# Shaping a nanobody against a sulfur carrier protein

The target is the sulfur carrier subunit of molybdopterin synthase from Pezizomycotina fungi. Its site consists mostly of loops, with an acidic stretch alongside exposed prolines and leucines.

Target sequence: MSTFQIHYFASASTYTGRNTESLPAPLPLSSLFDTLEAKYPGIKEKVLSSCSISLGDEYVDLVSDGEKSGNEGLLIQGGDEVAIIPPVSSG

Starting nanobody: EVQLVESGGGVVQPGGSLRLSCAASGFAISSQAMNWYRQAAGIERELIAAIDRDGGLYYVDSVKGRFTISRDNSENTMYLQMNSLRAEDTGLYYCARTVRRPGPPPWGVRYYMSWGQGTLVTVSS

Computed backbone of the complex, before any changes:
């Protein structure tokens, strides 16, 4: 059974109560937020709406910048590492 | 040159079966994740099934238990076995992969979808 590792930083770690966990793979990147919402009710609105997401060493753009991208078709595969990175408070 | 060519579409009655093929050239189909998408009239393409390079499988709920994705590495071909077909399965079916390309500076890397031409599946009585 394949899994990927997800890492929660800052408020994401606080909300989930975890620093990291394994989740079943493969999973489309486009399904990640709904998968997390099912496990942690409220997380989409309270945490994920402002987060950056990385897959491996690369930030992935969940919102198109005016060009069609392949990010919505990107598959998180077994052994991949994903990070949930809330914004740093500026101020 | 990289190509993806879908085939196997046709007209079938509800409850029937079809097997779609996606013949790949220019890369080894076992080297990366491969996807099936479908597009019904008036809707964006939607992912329905995927197979990762290690053979891990993904299906959307609407096709689970009815569709089976597979690949034959010796033929460099991916398949979608579709059973218990319904009218809502009507649409244009695409195989697809993501392609990692150099991005414009300063970013370095960008991902793009690479598609076949599609094969039409019509489920009607």
């Amino acid at each position: 059974m394949s899994t990927f590792q997800i890492h929660y930083f800052a408020s994401a770690s606080t909300y989930t109560g975890r620093n990291t966990e394994s989740l079943p793979a493969p999973l489309p990147l486009s399904s990640l937020f709904d998968t997390l919402e099912a496990k942690y009710p409220g997380i989409k609105e309270k945490v994920l709406s402002s987060c950056s997401i990385s897959l491996g060493d690369e930030y992935v753009d969940l919102v198109s910048d005016g060009e069609k991208s392949g990010n919505e078709g990107l598959l998180i595969q077994g052994g991949d590492e994903v990070a949930i990175i809330p914004p740093v408070s500026s101020g | 040159e990289v190509q993806l060519v879908e085939s196997g579409g046709g007209v079938v009655q509800p409850g029937g079966s079809l097997r779609l093929s996606c013949a790949a050239s220019g890369f080894a189909i076992s080297s990366q994740a491969m996807n099936w998408y479908r597009q019904a009239a008036g809707i964006e393409r939607e992912l329905i099934a995927a197979i990762d390079r290690d053979g891990g499988l993904y299906y959307v709920d609407s096709v689970k238990g009815r569709f089976t994705i597979s690949r034959d590495n010796s033929e460099n071909t991916m398949y979608l076995q579709m059973n218990s077909l319904r009218a809502e399965d009507t649409g244009l079916y695409y195989c697809a992969r993501t392609v990692r390309r150099p991005g414009p500076p300063p970013w370095g890397v960008r991902y793009y979808m690479s598609w076949g031409q599609g094969t039409l599946v019509t489920v009607s009585s």

All structures and binding effects here are inferred by computation, not observed. Numbering is sequential along each chain, not by antibody convention. Each round makes replacements in the parent sequence, the best binder so far.

## CDR3, CDR2 and the loops they meet

Round 1. Is the R100Y, Y111H variant a stronger binder?

Prediction: No, far weaker. In the parent, R100 forms a salt bridge with target E58, while Y111 hydrogen-bonds to E58 and rests against target L74. The variant cannot be placed reliably. Losing E58's partners may explain this, though neither replacement is tested alone.

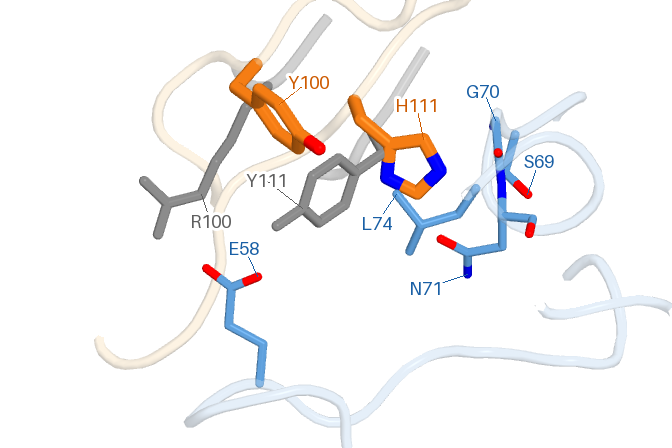
R100Y and Y111H overlaid on the parent pose near target E58 and L74, with old side chains gray, new ones orange and target residues blue. Here and below, any dashes link polar atoms that lie close in one sampled model; the discussion ignores those that don't recur across predictions.

Round 2. Does D52K affect how the nanobody binds?

Prediction: It seems to: binding weakens greatly. Binder D52 fits against target P26 and Q77 and hydrogen-bonds to the G78 backbone. No dependable pose emerges with lysine, which is longer and whose side chain cannot accept such a bond.

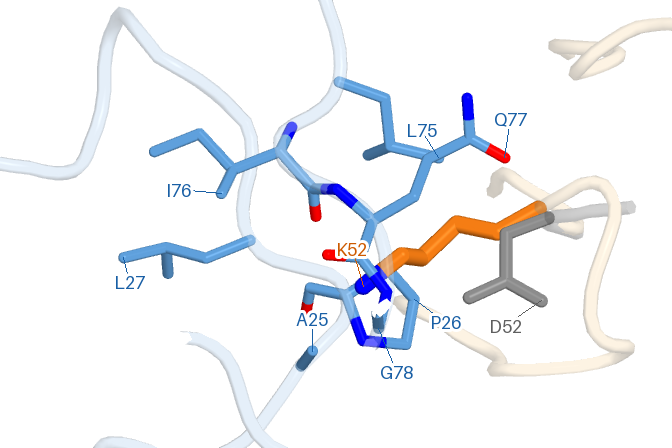
D52K overlaid on the parent pose beside target P26, Q77 and G78.

Round 3. Would the nanobody bind better or worse after Y58W and P105R?

Prediction: Better, and both are carried forward. Tryptophan covers target P28, as tyrosine does. Binder P105 has no lasting contact, whereas arginine hydrogen-bonds to target S52 and lies against target Y59. Binder W107 and V109 also gain backbone bonds with Y59. Either replacement could be responsible.

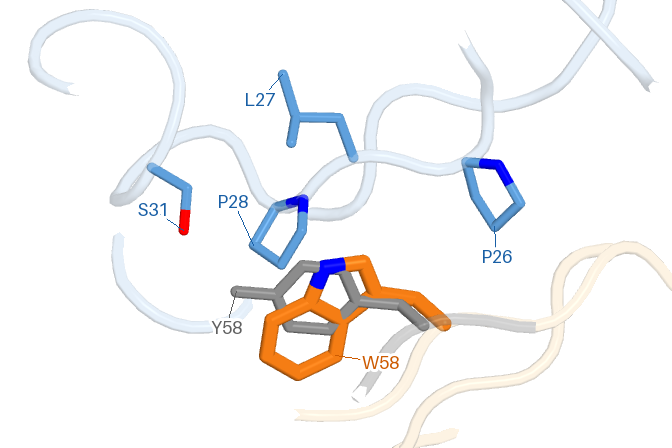
Y58W beside target P26, P28 and S31.

Round 4. Do P106G and V109Y enhance binding?

Prediction: No, they reduce it. Binder V109 nestles against target E58 and V60 and pairs its backbone with Y59 and D61; tyrosine offers only a backbone bond to E58. Glycine loses proline's faint touch on target Y59, and binder P104 and R105 shed contacts. Added bulk or flexibility may unsettle the loop.

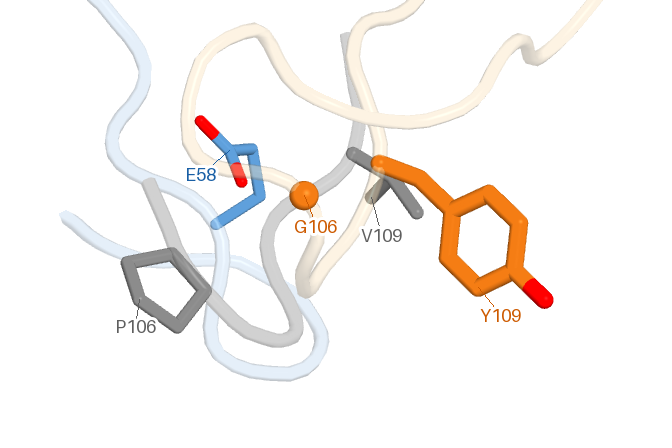
P106G and V109Y near target E58, with the parent overlaid on the new pose.

Round 5. Could D54N cost the binder some grip?

Prediction: No, the grip tightens, and N54 joins the parent sequence. Aspartate makes no stable contact, while asparagine hydrogen-bonds to the backbone of target G78, plausibly because its amide can donate a hydrogen. Binder P104 meanwhile leaves target D61.

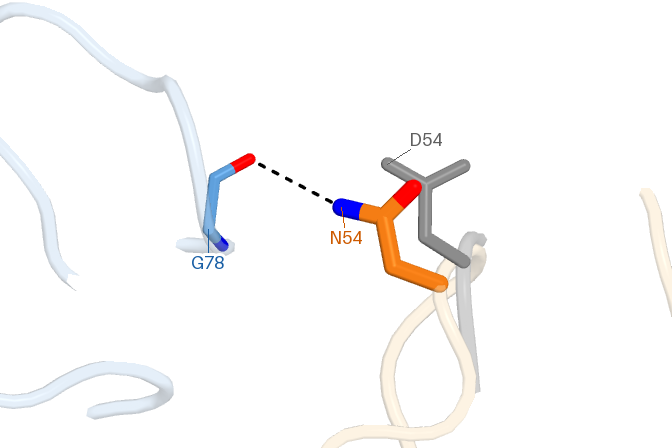
D54N beside target G78.

## The acidic stretch and its neighbours

Round 6. Are I51M, L57V and M113P together a gain or a loss for binding?

Prediction: Seemingly a gain, and all three stay. Binder positions 51 and 57 only graze target L75 and P26, respectively, before and after. Position 113 trades target G73 for E72, which binder Y37 now also meets, and other CDR3 contacts rearrange. Proline may brace the loop's base, but its contribution is not isolated.

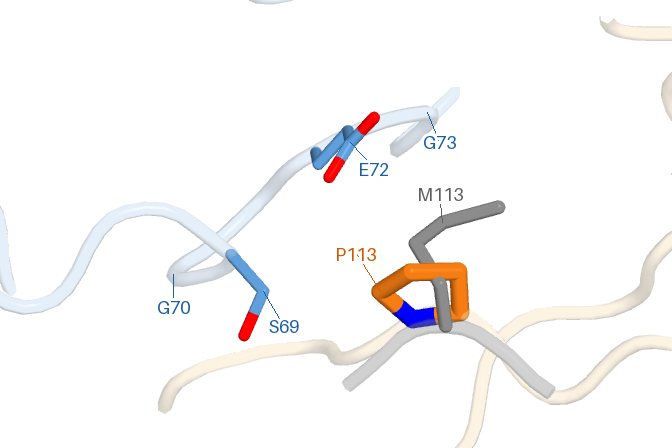
M113P beside target E72 and G73.

Round 7. Is the P104S variant a stronger binder?

Prediction: No, it is weaker. Proline leans on target D61, while serine hydrogen-bonds to it. However, binder R105, W107 and R110 lose contacts with target V63, Y59 and D61, respectively. Proline's stiffness may be worth more than the new bonds.

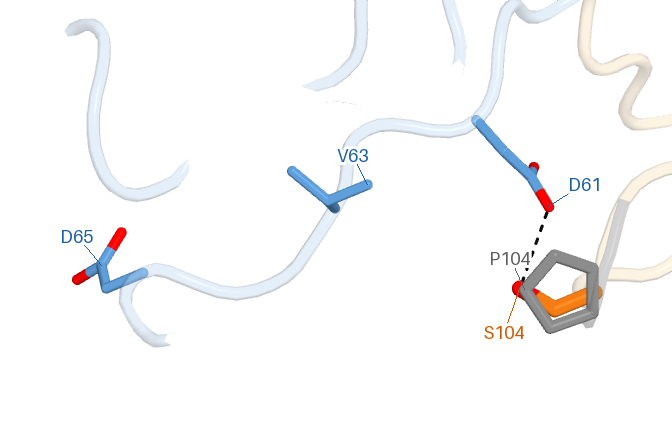
P104S near target D61, V63 and D65.

Round 8. Do D52S, T98S and R100K affect binding?

Prediction: They seem to: it weakens sharply. The parent's D52 bonds to target G78, T98 skims target E72 through L74, and R100 pairs with target E58. The variant has no trustworthy pose, so blame cannot be divided, but keeping a positive charge at 100 does not save this combination.

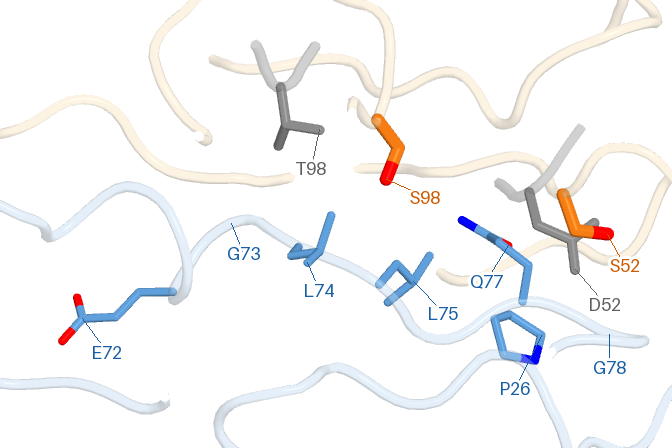
D52S and T98S near target P26, G73, L74 and G78.

Round 9. Would binding be better or worse after P113R?

Prediction: Much worse, apparently. Arginine turns proline's packing against target E72 into a salt bridge and touches target G73. Some CDR3 contacts return, but binder Y37 and R100 lose their packing against target E72 and E58. A new charge pair seemingly cannot repay the disturbance around it.

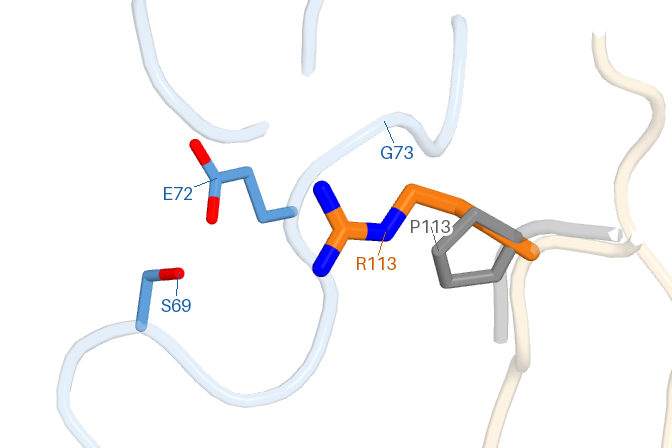
P113R beside target E72 and G73.

## Around the target's prolines and leucines

Round 10. Does V57K enhance binding?

Prediction: No, binding is essentially unaltered, and the parent keeps valine. Either side chain merely brushes target P26, suggesting a peripheral position with room for a charge.

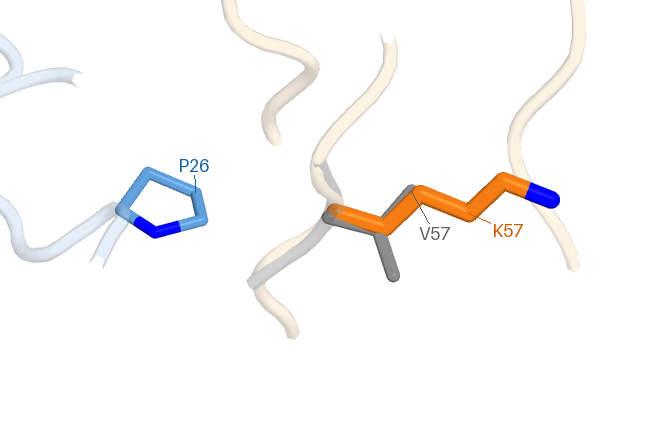
V57K beside target P26.

Round 11. Could G56L and P113K cost the binder some grip?

Prediction: Yes, the grip loosens drastically. Binder G56 hardly reaches target P26, and P113 sits against target E72; the variant finds no convincing placement. The result echoes P113R, although replacing glycine might also strain CDR2.

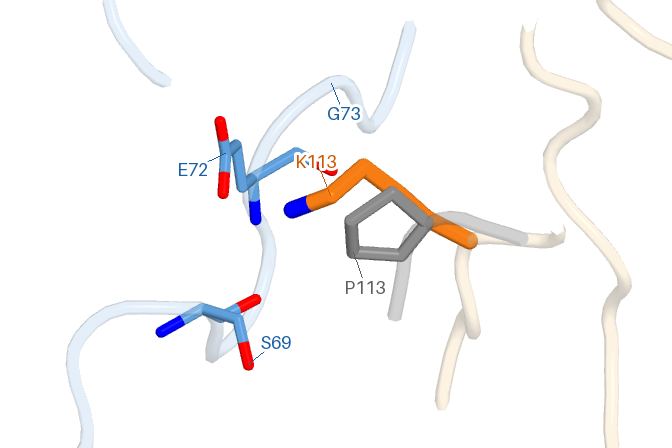
P113K overlaid on the parent pose near target E72 and G73.

Round 12. Would you call D52H a gain or a loss for binding?

Prediction: Seemingly a large loss. Histidine lies against target L75 and Q77 but gives up aspartate's contact with P26 and its bond to G78. Surrounding contacts shift, with binder A33 leaving L75 and Q77. As with lysine, a larger residue appears unable to do aspartate's job.

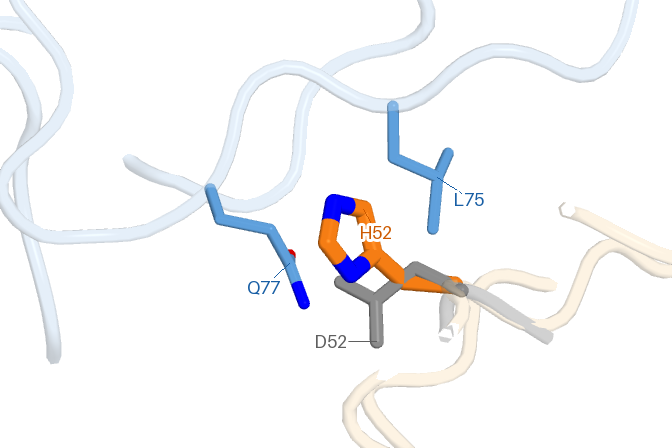
D52H near target L75 and Q77, with the parent overlaid on the new pose.

Round 13. Is the W58V, W107G, G108F variant a stronger binder?

Prediction: No, a weaker one. Valine meets target P26 instead of P28, and glycine at 107 gives up most of tryptophan's contact with target Y59. Binder F108 now settles against target Y59 and D61, but the added ring apparently does not make up for those removed.

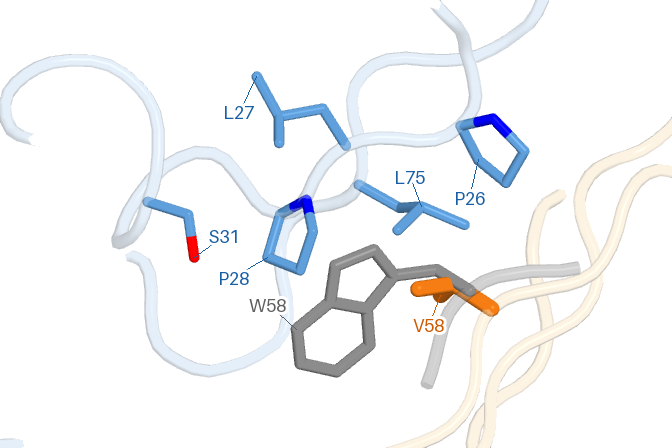
W58V near target P26, P28 and L75.

Round 14. Does N35T affect how the nanobody binds?

Prediction: It doesn't appear to, and the parent keeps N35. This CDR1 asparagine hydrogen-bonds to the backbone of target G73, whereas threonine has no persistent contact. That bond seems dispensable.

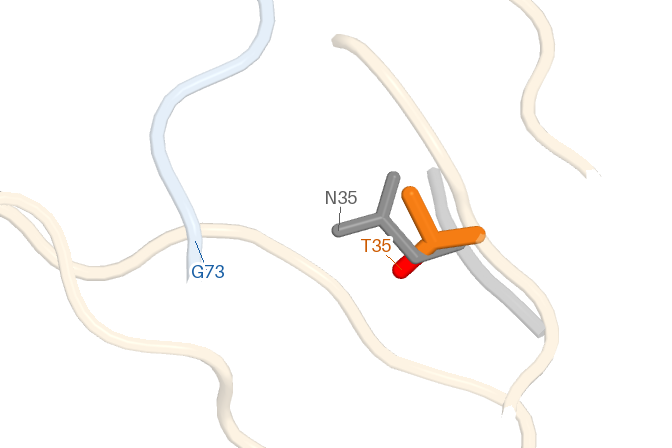
N35T beside target G73.

## Aromatic residues across the interface

Round 15. Would the nanobody bind better or worse after A50T, G108L and Y111K?

Prediction: Far worse, apparently. Binder A50 fits against target L75, G108 skirts target Y59 and D61, and Y111 bonds to target E58 and N71 while covering L74. The variant's position is unresolved. Crowding or loss of the tyrosine ring could each contribute.

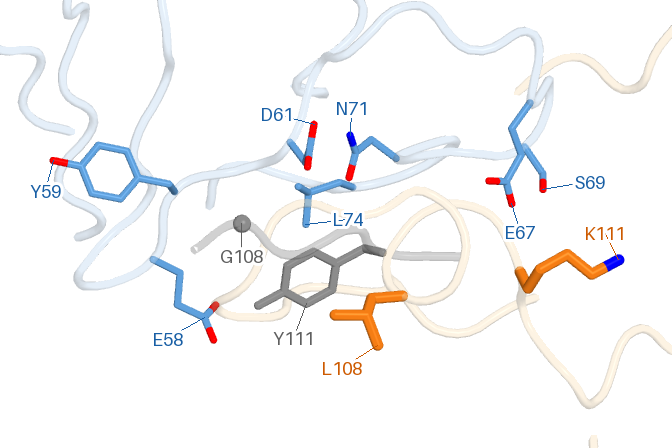
Y111K and G108L overlaid on the parent pose near target E58, Y59, D61 and L74.

Round 16. Do R100N, G108R and Y111F enhance binding?

Prediction: No, they greatly reduce it. Binder R108 gains a salt bridge with target D61, but N100 loses the one with target E58. Binder F111, lacking tyrosine's hydroxyl, also drops its E58 bond and meets target G73 as the pose shifts. As in round 1, neglecting E58 is a plausible cause.

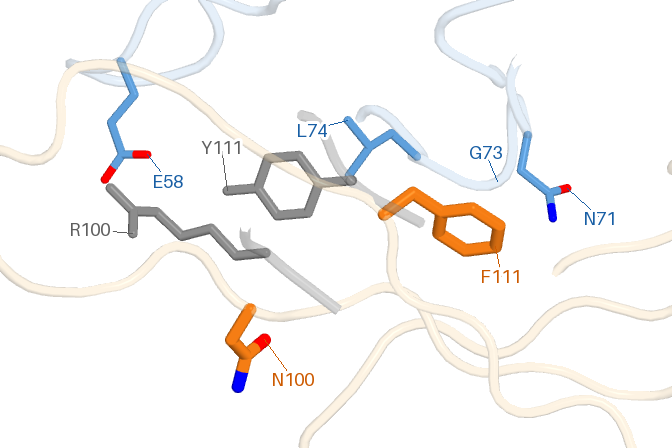
Y111F and R100N near target E58, N71, G73 and L74.

Round 17. Could W58P cost the binder some grip?

Prediction: Yes, a great deal. Tryptophan presents a broad face to target P28, and with proline no credible complex emerges. Proline removes that surface and may also distort the binder's strand.

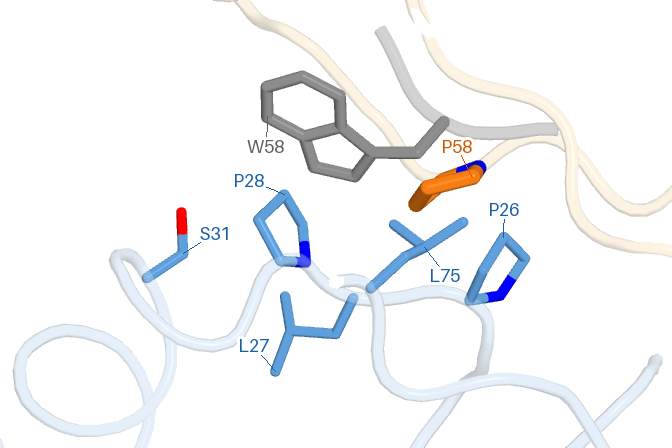
W58P overlaid on the parent pose near target P26, P28 and S31.

## The whole interface

The best design, reached in round 6, carries I51M, D54N, L57V, Y58W, P105R and M113P. It is predicted to bind far better than the start, with a confidently modelled interface.

Final sequence: EVQLVESGGGVVQPGGSLRLSCAASGFAISSQAMNWYRQAAGIERELIAAMDRNGGVWYVDSVKGRFTISRDNSENTMYLQMNSLRAEDTGLYYCARTVRRPGPRPWGVRYYPSWGQGTLVTVSS

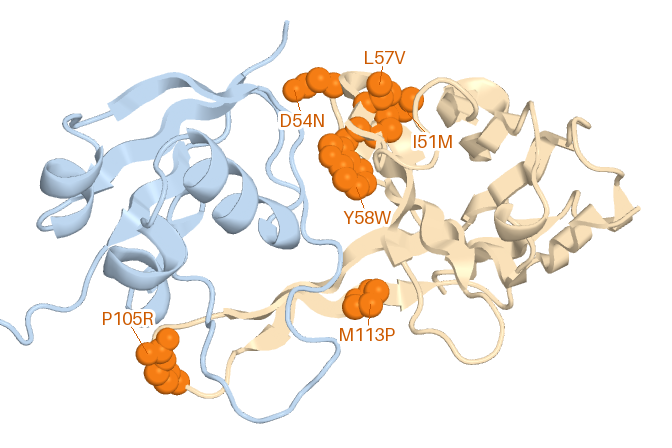
The final complex, with the target pale blue, the binder pale orange and side chains that differ from the start as orange spheres.

In CDR2, the predictions favor compact polar residues facing target G78, namely aspartate at 52 and asparagine at 54, along with a broad aromatic at 58 over target P28.

In CDR3, they favor R100 and Y111 around target E58, valine at 109 with its backbone paired to the target's, and W107 against target Y59, although these are only varied alongside other replacements. Arginines complement the acidic stretch in the final model, with R105 at target D61 and R110 at target D65 and E67. Proline is preferred at both 104 and 113.

The predictions tolerate threonine at binder position 35 and lysine at 57. They disfavor larger residues at 52, proline at 58, long positive side chains at 113, and new hydrogen bonds or salt bridges that come at the expense of neighbouring contacts.